Recognition of a biotin/lipoic acid binding domain by a helical minibinder

A lysine flanked by two methionines marked the site on the target, a biotin/lipoic acid binding domain protein. In biotin carriers of this family, the lysine of that motif is where the cofactor is attached.

The target sequence was: MADVAAHITGTVWKIEVKVGQQVSSGDTLVILESMKMEMPVEAPEGGTVKEIRCKEAQAVTEGDVLVVLG

The starting binder, 82 residues long, was: DNEADLNLEGFSPEQQANVRSMFREAKRILRRVRPRSARARRLRRLVRRFLESLKDITPEELRLAMRMMQYLRRTERAVLAQ

The two are predicted to dock like this:
Amino acid sequence: MADVAAHITGTVWKIEVKVGQQVSSGDTLVILESMKMEMPVEAPEGGTVKEIRCKEAQAVTEGDVLVVLG
Amino acid sequence: DNEADLNLEGFSPEQQANVRSMFREAKRILRRVRPRSARARRLRRLVRRFLESLKDITPEELRLAMRMMQYLRRTERAVLAQ
């Protein structure tokens, strides 16, 4: 089980996954926009998406948990 | 890619030094990281985008840029360790 946190302060641009989806290490889960850059937040390990704790257009701070993998 | 393209009006001398240092460091990442894996190519794209964003950076963005530079440094280390 892994909490996947925002790696930078920004805005949620796009959520690439759904609850129940199987992912592998390195898969993009969320894309953040920061300083006009699209910054992928990647799965640190394989797992199943247990929870999505963010919404598109939401402002987030570095360290905020965005996705929980089980 | 050219440090002369930076617009640093409104920054203190210390802030200007920080922006220039980040610009130089980001360019060093492009020299050190070869585009040999998908992750390396992605890092290089982010670094190029970061360099472009520094050209129109505002003083209000400086703190975020410094955090982004830290992320780029950590990612560089991970890529080079592979």
């Amino acid at each position: 089980m892994a909490d996947v946190a925002a790696h930078i302060t920004g805005t949620v641009w796009k959520i690439e996954v759904k609850v129940g989806q199987q992912v592998s290490s390195g898969d993009t889960l969320v894309i953040l926009e920061s300083m006009k850059m699209e910054m992928p937040v990647e799965a640190p390990e394989g797992g199943t998406v247990k929870e999505i704790r963010c919404k598109e257009a939401q402002a987030v701070t570095e360290g905020d948990v965005l996705v929980v993998l089980g | 890619d050219n440090e002369a393209d930076l617009n640093l009006e409104g920054f203190s001398p210390e802030q200007q030094a920080n922006v220039r240092s980040m610009f130089r460091e980001a360019k060093r990442i492009l020299r050190r990281v070869r585009p040999r894996s998908a992750r390396a190519r992605r890092l290089r794209r982010l670094v190029r985008r970061f360099l472009e964003s520094l050209k129109d950076i505002t003083p209000e963005e400086l703190r975020l840029a410094m955090r982004m530079m830290q992320y780029l440094r950590r990612t560089e280390r991970a890529v080079l360790a592979q």

The binder faced the target with its second and third helices and the loop between them. They covered a largely nonpolar patch formed by target Ile8, Met35, Met37 and Met39, and made salt bridges to target Lys36, Glu42 and Glu62. All structures and binding outcomes here were predicted in silico, and none was measured. Each trial mutated the working design, the best binder up to that point, and was judged against it.

The first trial changed arginine 34 to proline, in a binder loop that made no lasting contact with the target. With proline present, the binder's predicted hold stayed about the same, and the mutation was not kept. Binder Leu46 picked up a contact with target Pro40, but the proline itself remained away from the interface.

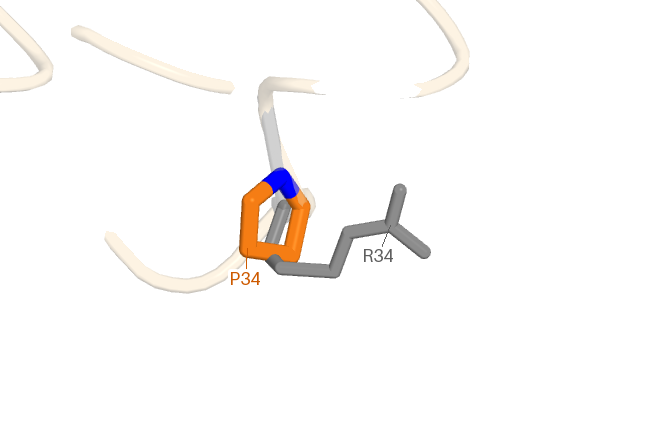
Arginine 34 to proline, with the old binder laid onto the new pose, the old side chain gray and the new one orange; target residues, blue in close-ups, were too distant to draw. Throughout, dashed lines are the polar contacts of just the one model drawn; some don't hold up in repeat predictions, and the text doesn't count them.

The second trial changed alanine 65 to glycine in the third helix, where the methyl group had rested against target Met35. With glycine, the modelled hold tightened, and this variant became the working design. Gly65 only grazed Met35, so the contacts did not explain the gain.

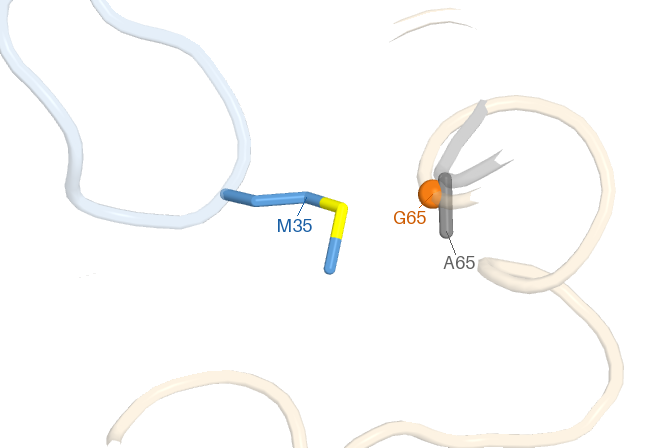
Alanine 65 to glycine, beside target Met35.

Farther along that helix, the third trial changed tyrosine 71 to leucine, replacing a ring that lay against target His7 and Met39. The predicted effect on binding was neutral, and tyrosine stayed. Leucine kept His7 and exchanged Met39 for Ile8, while binder Arg67 settled against target Glu62. The gains may have offset the loss.

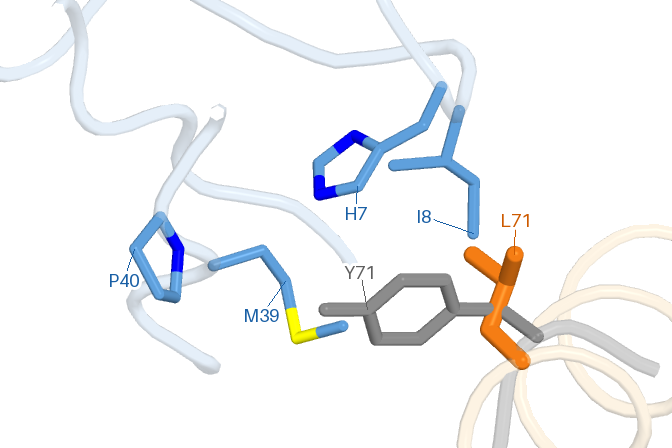
Tyrosine 71 to leucine, with target His7, Ile8, Met39 and Pro40.

The fourth trial changed leucine 46 to tyrosine, serine 53 to asparagine and aspartate 56 to asparagine, all in the second helix. Leu46 had touched target Met37, Ser53 had brushed Met35, and Asp56 had paired with Lys36. Once these mutations were present, the predicted hold loosened. The variant could not be placed reliably on the target, though crowding at position 46 and the lost charge at 56 were both plausible causes.

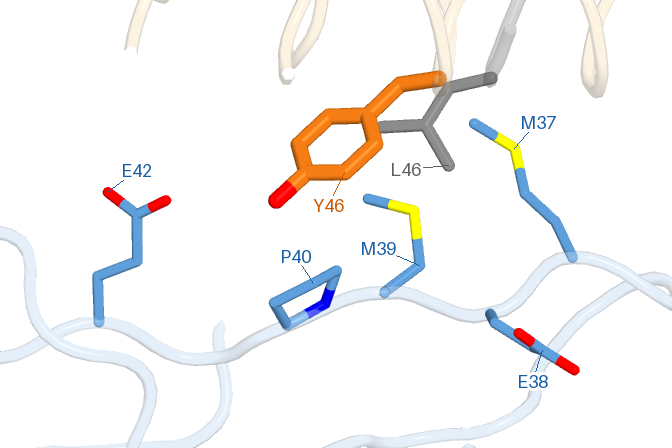
Leucine 46 to tyrosine, with target Met37, Met39, Pro40 and Glu42.

The fifth trial changed arginine 42 to glutamate, arginine 49 to aspartate and phenylalanine 50 to tyrosine in the same helix. Binder Arg42 had formed a salt bridge with target Glu42, and the other two had leaned on target Met37. With these mutations, the computed hold weakened, and the binding geometry was uncertain. The new carboxylates may have been repelled by the target strand carrying Glu38 and Glu42.

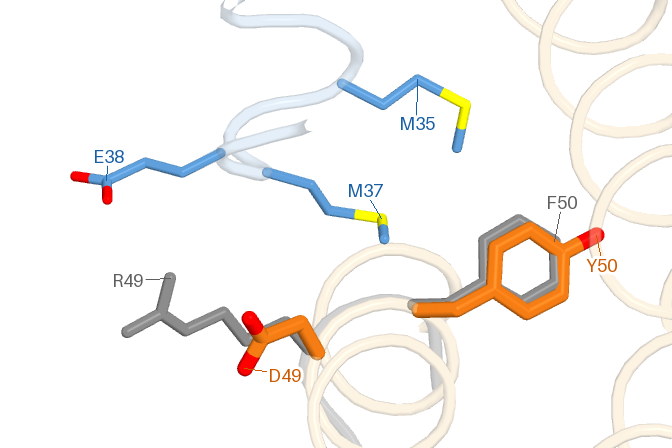
Phenylalanine 50 to tyrosine and arginine 49 to aspartate, with target Met35, Met37 and Glu38.

The sixth trial changed aspartate 56 to glutamate, lengthening the partner of target Lys36. The effect on modelled binding was neutral, and aspartate was retained. Glutamate made the same salt bridge, presumably because the flexible lysine could meet either acid.

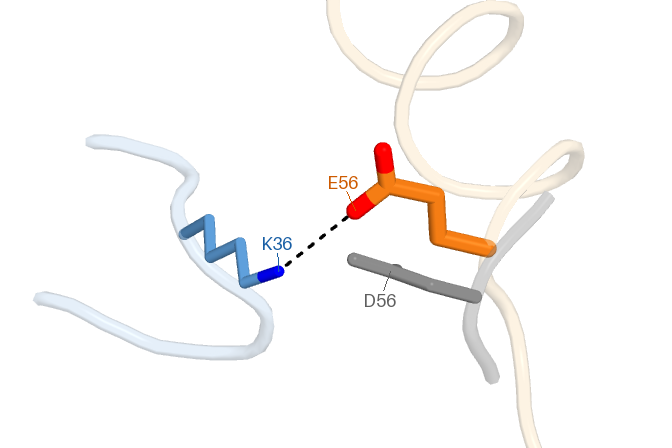
Aspartate 56 to glutamate, beside target Lys36.

The seventh trial changed asparagine 2 to serine, leucine 64 to arginine and tyrosine 71 to phenylalanine. Asn2, near the binder's amino terminus, had no regular partner; in the third helix, Leu64 had touched target Ile8 and Met35, and Tyr71 target His7 and Met39. With all three in place, the predicted hold loosened greatly, and no dependable arrangement emerged. A long, charged arginine may have fitted poorly between Ile8 and Met35, but it was not tested alone.

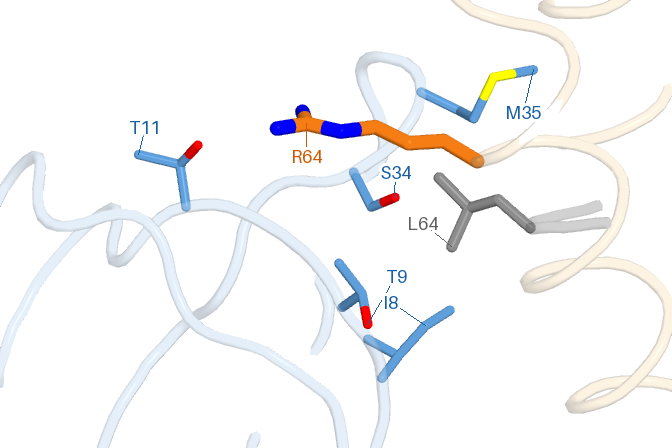
Leucine 64 to arginine, with target Ile8, Thr9, Ser34 and Met35.

The eighth trial changed isoleucine 57 to serine and methionine 68 to tryptophan. Ile57 had reached target Met35 from the connecting loop, and Met68, in the third helix, had nestled among target Ile8, Ser34, Met37 and Met39. With this pair, the modelled hold weakened sharply. The new contacts could not be established, but serine probably removed nonpolar packing, while tryptophan may have overfilled a confined space.

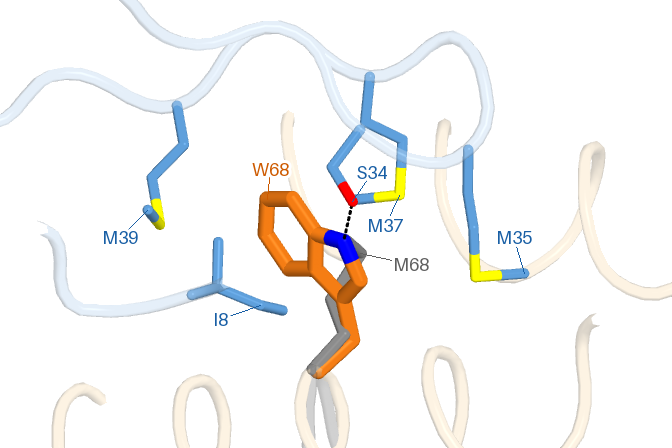
Methionine 68 to tryptophan, among target Ile8, Ser34, Met35, Met37 and Met39.

The ninth trial combined arginine 42 to glutamate, leucine 64 to arginine and tyrosine 71 to leucine. On the target, the first had paired with Glu42, the second had touched Ile8 and Met35, and the third His7 and Met39. The predicted effect was strongly negative, with the binder's placement unresolved. Since Leu71 alone had been neutral, suspicion fell on the two changes of charge.

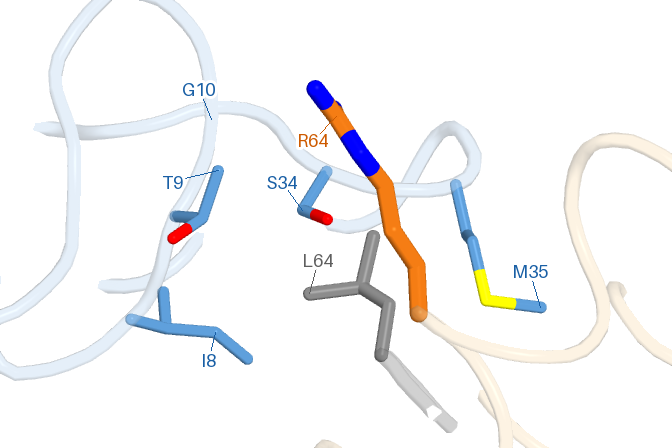
Leucine 64 to arginine, with target Ile8, Thr9, Gly10, Ser34 and Met35.

The tenth trial changed arginine 42 to aspartate and tyrosine 71 to phenylalanine, altering the partner of target Glu42 and the ring beside target His7 and Met39. When both were present, the computed hold loosened. No trustworthy geometry was obtained. An acid facing Glu42 seemed a likelier cause than the missing hydroxyl, although the two were not separated.

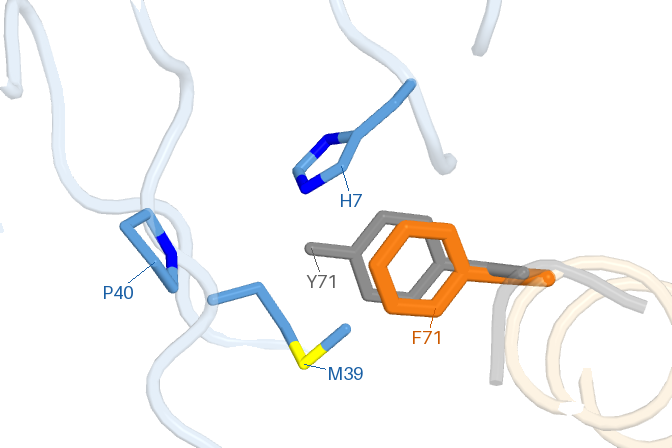
Tyrosine 71 to phenylalanine, with target His7, Met39 and Pro40.

The eleventh trial changed arginine 49 to lysine, phenylalanine 50 to leucine and glutamate 61 to tryptophan. The first two had lain against target Met37, while Glu61, in the third helix, had just reached target Met35. With these mutations, the predicted hold slackened, and the interface was poorly defined. Thinner packing around Met37 or added bulk near Met35 could have been responsible.

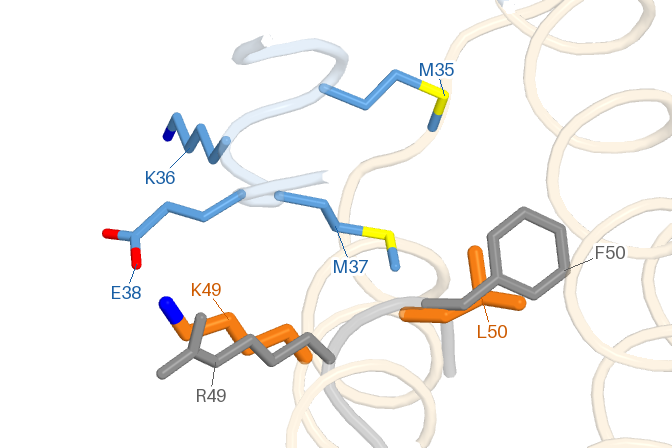
Arginine 49 to lysine and phenylalanine 50 to leucine, with target Met35, Lys36, Met37 and Glu38.

The twelfth trial changed only phenylalanine 50 to isoleucine, next to target Met37. The effect on predicted binding was negative, and the new contacts were uncertain. Aromatic rings pack well against methionine sulfur, and a smaller, branched side chain apparently could not substitute, despite being nonpolar too.

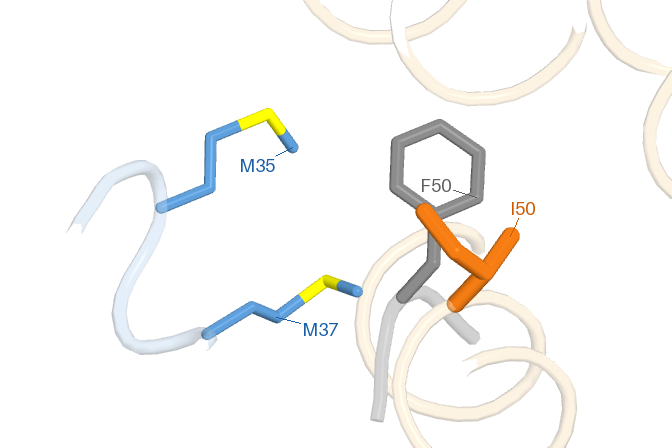
Phenylalanine 50 to isoleucine, with target Met35 and Met37.

The thirteenth trial changed arginine 49 to lysine and arginine 67 to leucine. Arg49 had rested on target Met37, and Arg67, in the third helix, had paired with target Glu62. Once both mutations were present, the modelled hold loosened greatly, leaving the binder's position in doubt. Leucine could not form the salt bridge, which offered one explanation, but the lysine might also have contributed.

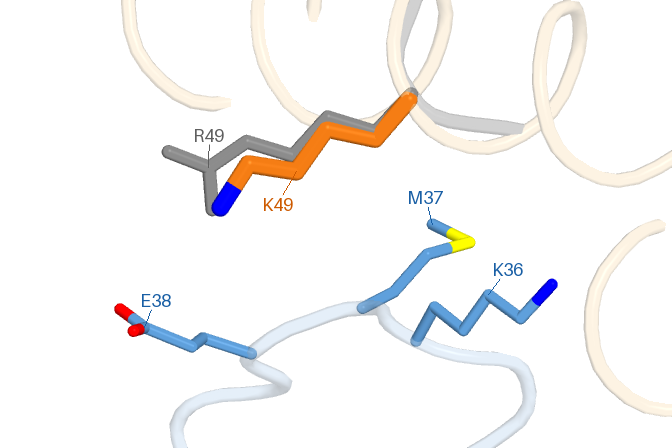
Arginine 49 to lysine, with the variant laid onto the earlier design's pose beside target Lys36, Met37 and Glu38.

The fourteenth trial changed glutamate 61 to tyrosine, at the edge of target Met35. With tyrosine, the predicted hold weakened, so the working design still carried Gly65 as its only mutation. No reliable structure showed why; the ring may have been too bulky for this position.

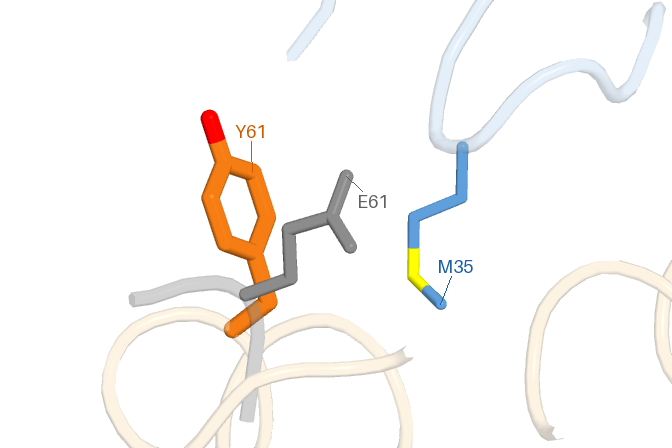
Glutamate 61 to tyrosine, beside target Met35.

The fifteenth trial changed leucine 64 to asparagine and tyrosine 71 to tryptophan. The leucine had touched target Ile8 and Met35, and the tyrosine target His7 and Met39. The predicted effect was strongly positive, and both mutations entered the working design. Asn64 lay against target Thr9 and hydrogen-bonded to its backbone and to target Ser34. Trp71 kept the tyrosine's partners and extended to target Pro40. Elsewhere, binder Arg39 gained a salt bridge with target Glu42, and binder Arg42 gained a hydrogen bond to target Thr28 and contact with Pro40. The small amide probably satisfied polar groups that leucine could not, while the indole covered more surface, but neither mutation was tried alone.

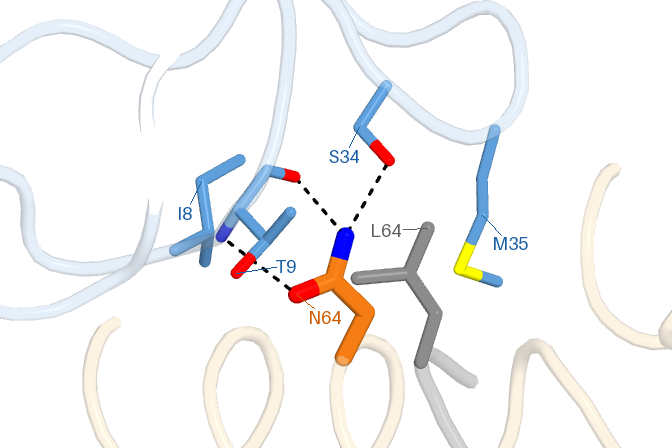
Leucine 64 to asparagine, with target Ile8, Thr9, Ser34 and Met35.

The sixteenth trial changed tryptophan 71 to threonine, replacing the ring that spanned target His7, Met39 and Pro40. With threonine present, the computed hold loosened, and tryptophan stayed. Threonine touched His7 and Met39 but fell short of Pro40, and binder Arg42 lost its salt bridge with target Glu42. The indole's reach may therefore have steadied this end of the interface.

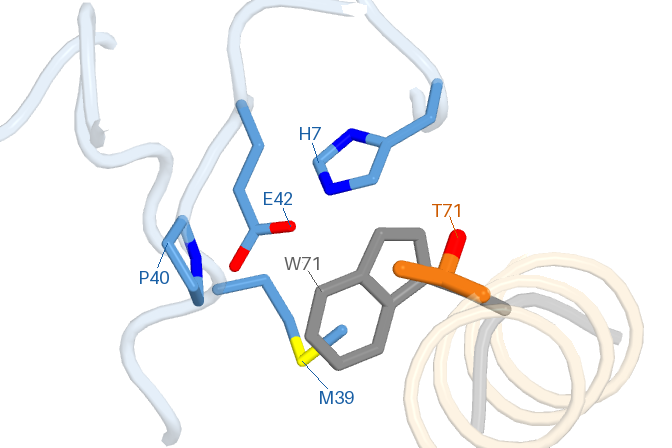
Tryptophan 71 to threonine, with target His7, Met39, Pro40 and Glu42.

The seventeenth trial changed serine 53 to valine, arginine 63 to glutamate and leucine 72 to phenylalanine. Ser53 by now rested on target Met35; in the third helix, Arg63 paired with target Glu62, and Leu72 had no consistent partner. With these mutations, the predicted hold tightened, and all three were carried forward. Val53 touched both Met35 and Met37 of the target, Phe72 reached target Met39, and Glu63 made no lasting contact. Added packing on the methionines plausibly outweighed the lost salt bridge, though the share of each mutation was unknown.

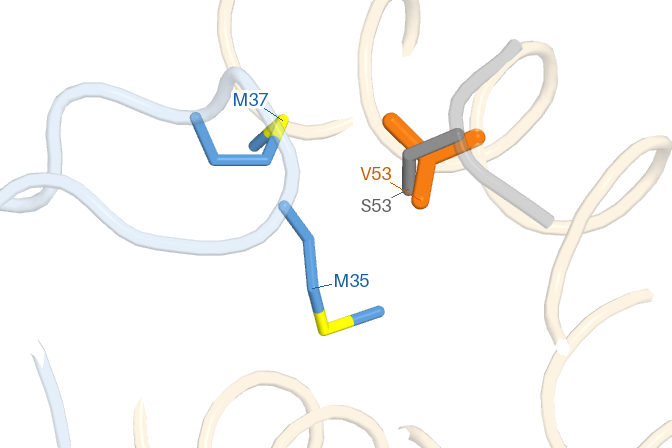
Serine 53 to valine, with target Met35 and Met37.

The eighteenth trial changed methionine 68 to leucine, amid target Ile8, Ser34, Met35, Met37 and Met39. The effect on modelled binding was strongly negative, and methionine was retained. Leucine kept only Ile8 and Met39, and a new contact between binder Leu46 and target Met39 did not compensate. The site appeared to need the reach and flexibility of an unbranched chain.

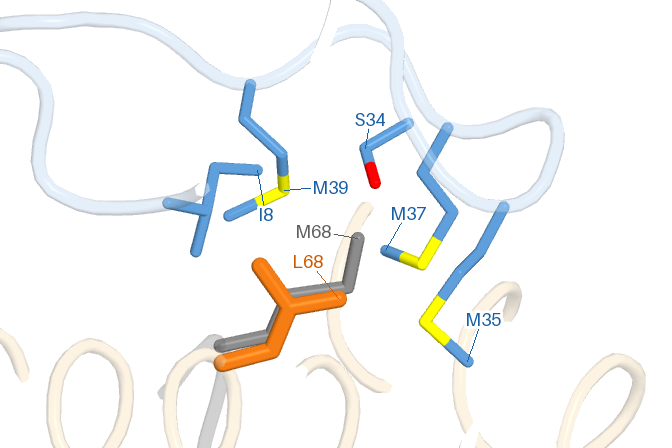
Methionine 68 to leucine, among target Ile8, Ser34, Met35, Met37 and Met39.

The nineteenth trial changed isoleucine 57 to glutamate and glutamate 61 to proline, both at positions then lying against target Met35. When the pair was present, the predicted hold loosened greatly, and the variant was set aside. Glu57 made no stable contact and Pro61 only skimmed Met35, although binder Glu60 now touched that methionine and binder Arg49 hydrogen-bonded to the backbone of target Lys36. Loss of nonpolar cover over Met35 was a likely cause, and proline may also have altered the local backbone.

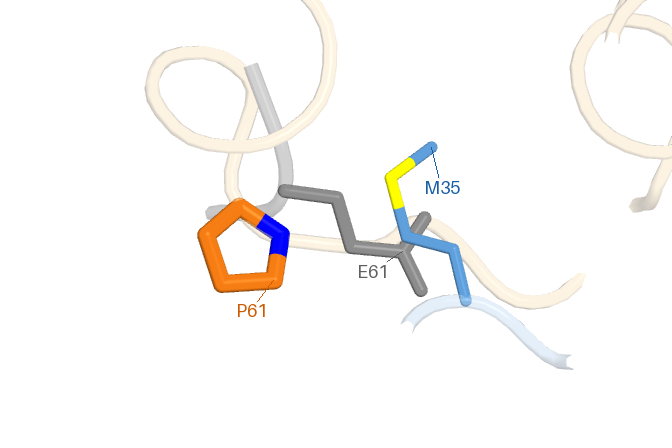
Glutamate 61 to proline, beside target Met35.

The best design overall came from the seventeenth trial and was predicted to bind far better than the starting binder. It differed from the start in carrying Val53, Glu63, Asn64, Gly65, Trp71 and Phe72, and its interface was modelled with confidence.

Its sequence was: DNEADLNLEGFSPEQQANVRSMFREAKRILRRVRPRSARARRLRRLVRRFLEVLKDITPEELENGMRMMQWFRRTERAVLAQ

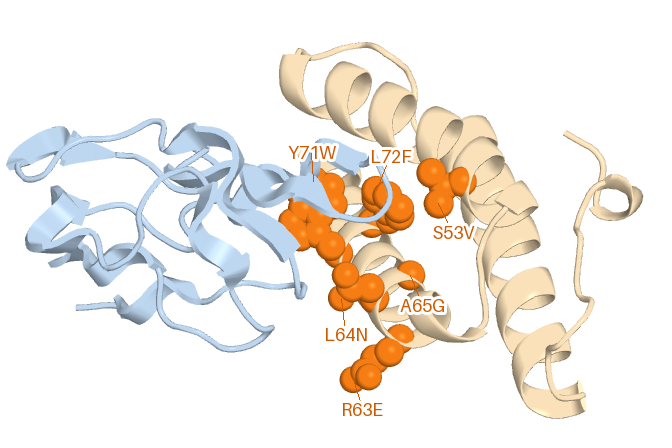
The whole final complex, with the target pale blue, the binder pale orange and the side chains that differed from the start as orange spheres.

The predictions favored a binder that enclosed target Met35, Met37 and Met39 in nonpolar side chains of suitable shape. On the binder, that meant a flexible methionine at 68, an aromatic ring at 50 and a broad tryptophan at 71 reaching target Pro40. Binder Leu46, Val53, Ile57 and Phe72 completed the packing, although evidence for them came only from combined mutations. Glycine was preferred to alanine at 65. Alongside Trp71, the predictions favored a small amide at 64 to hydrogen-bond with target Thr9 and Ser34. Around this core, binder arginines at 39 and 42 met target Glu42, one at 67 met target Glu62, and either acid served at 56.

The single mutations to avoid, by these predictions, were leucine at 68, isoleucine at 50, threonine at 71 and tyrosine at 61. Combinations were also disfavored when they placed an acid at 42, arginine at 64, a polar residue at 57 or tryptophan at 68, or when they replaced Leu46, Arg49 or Arg67 of the binder.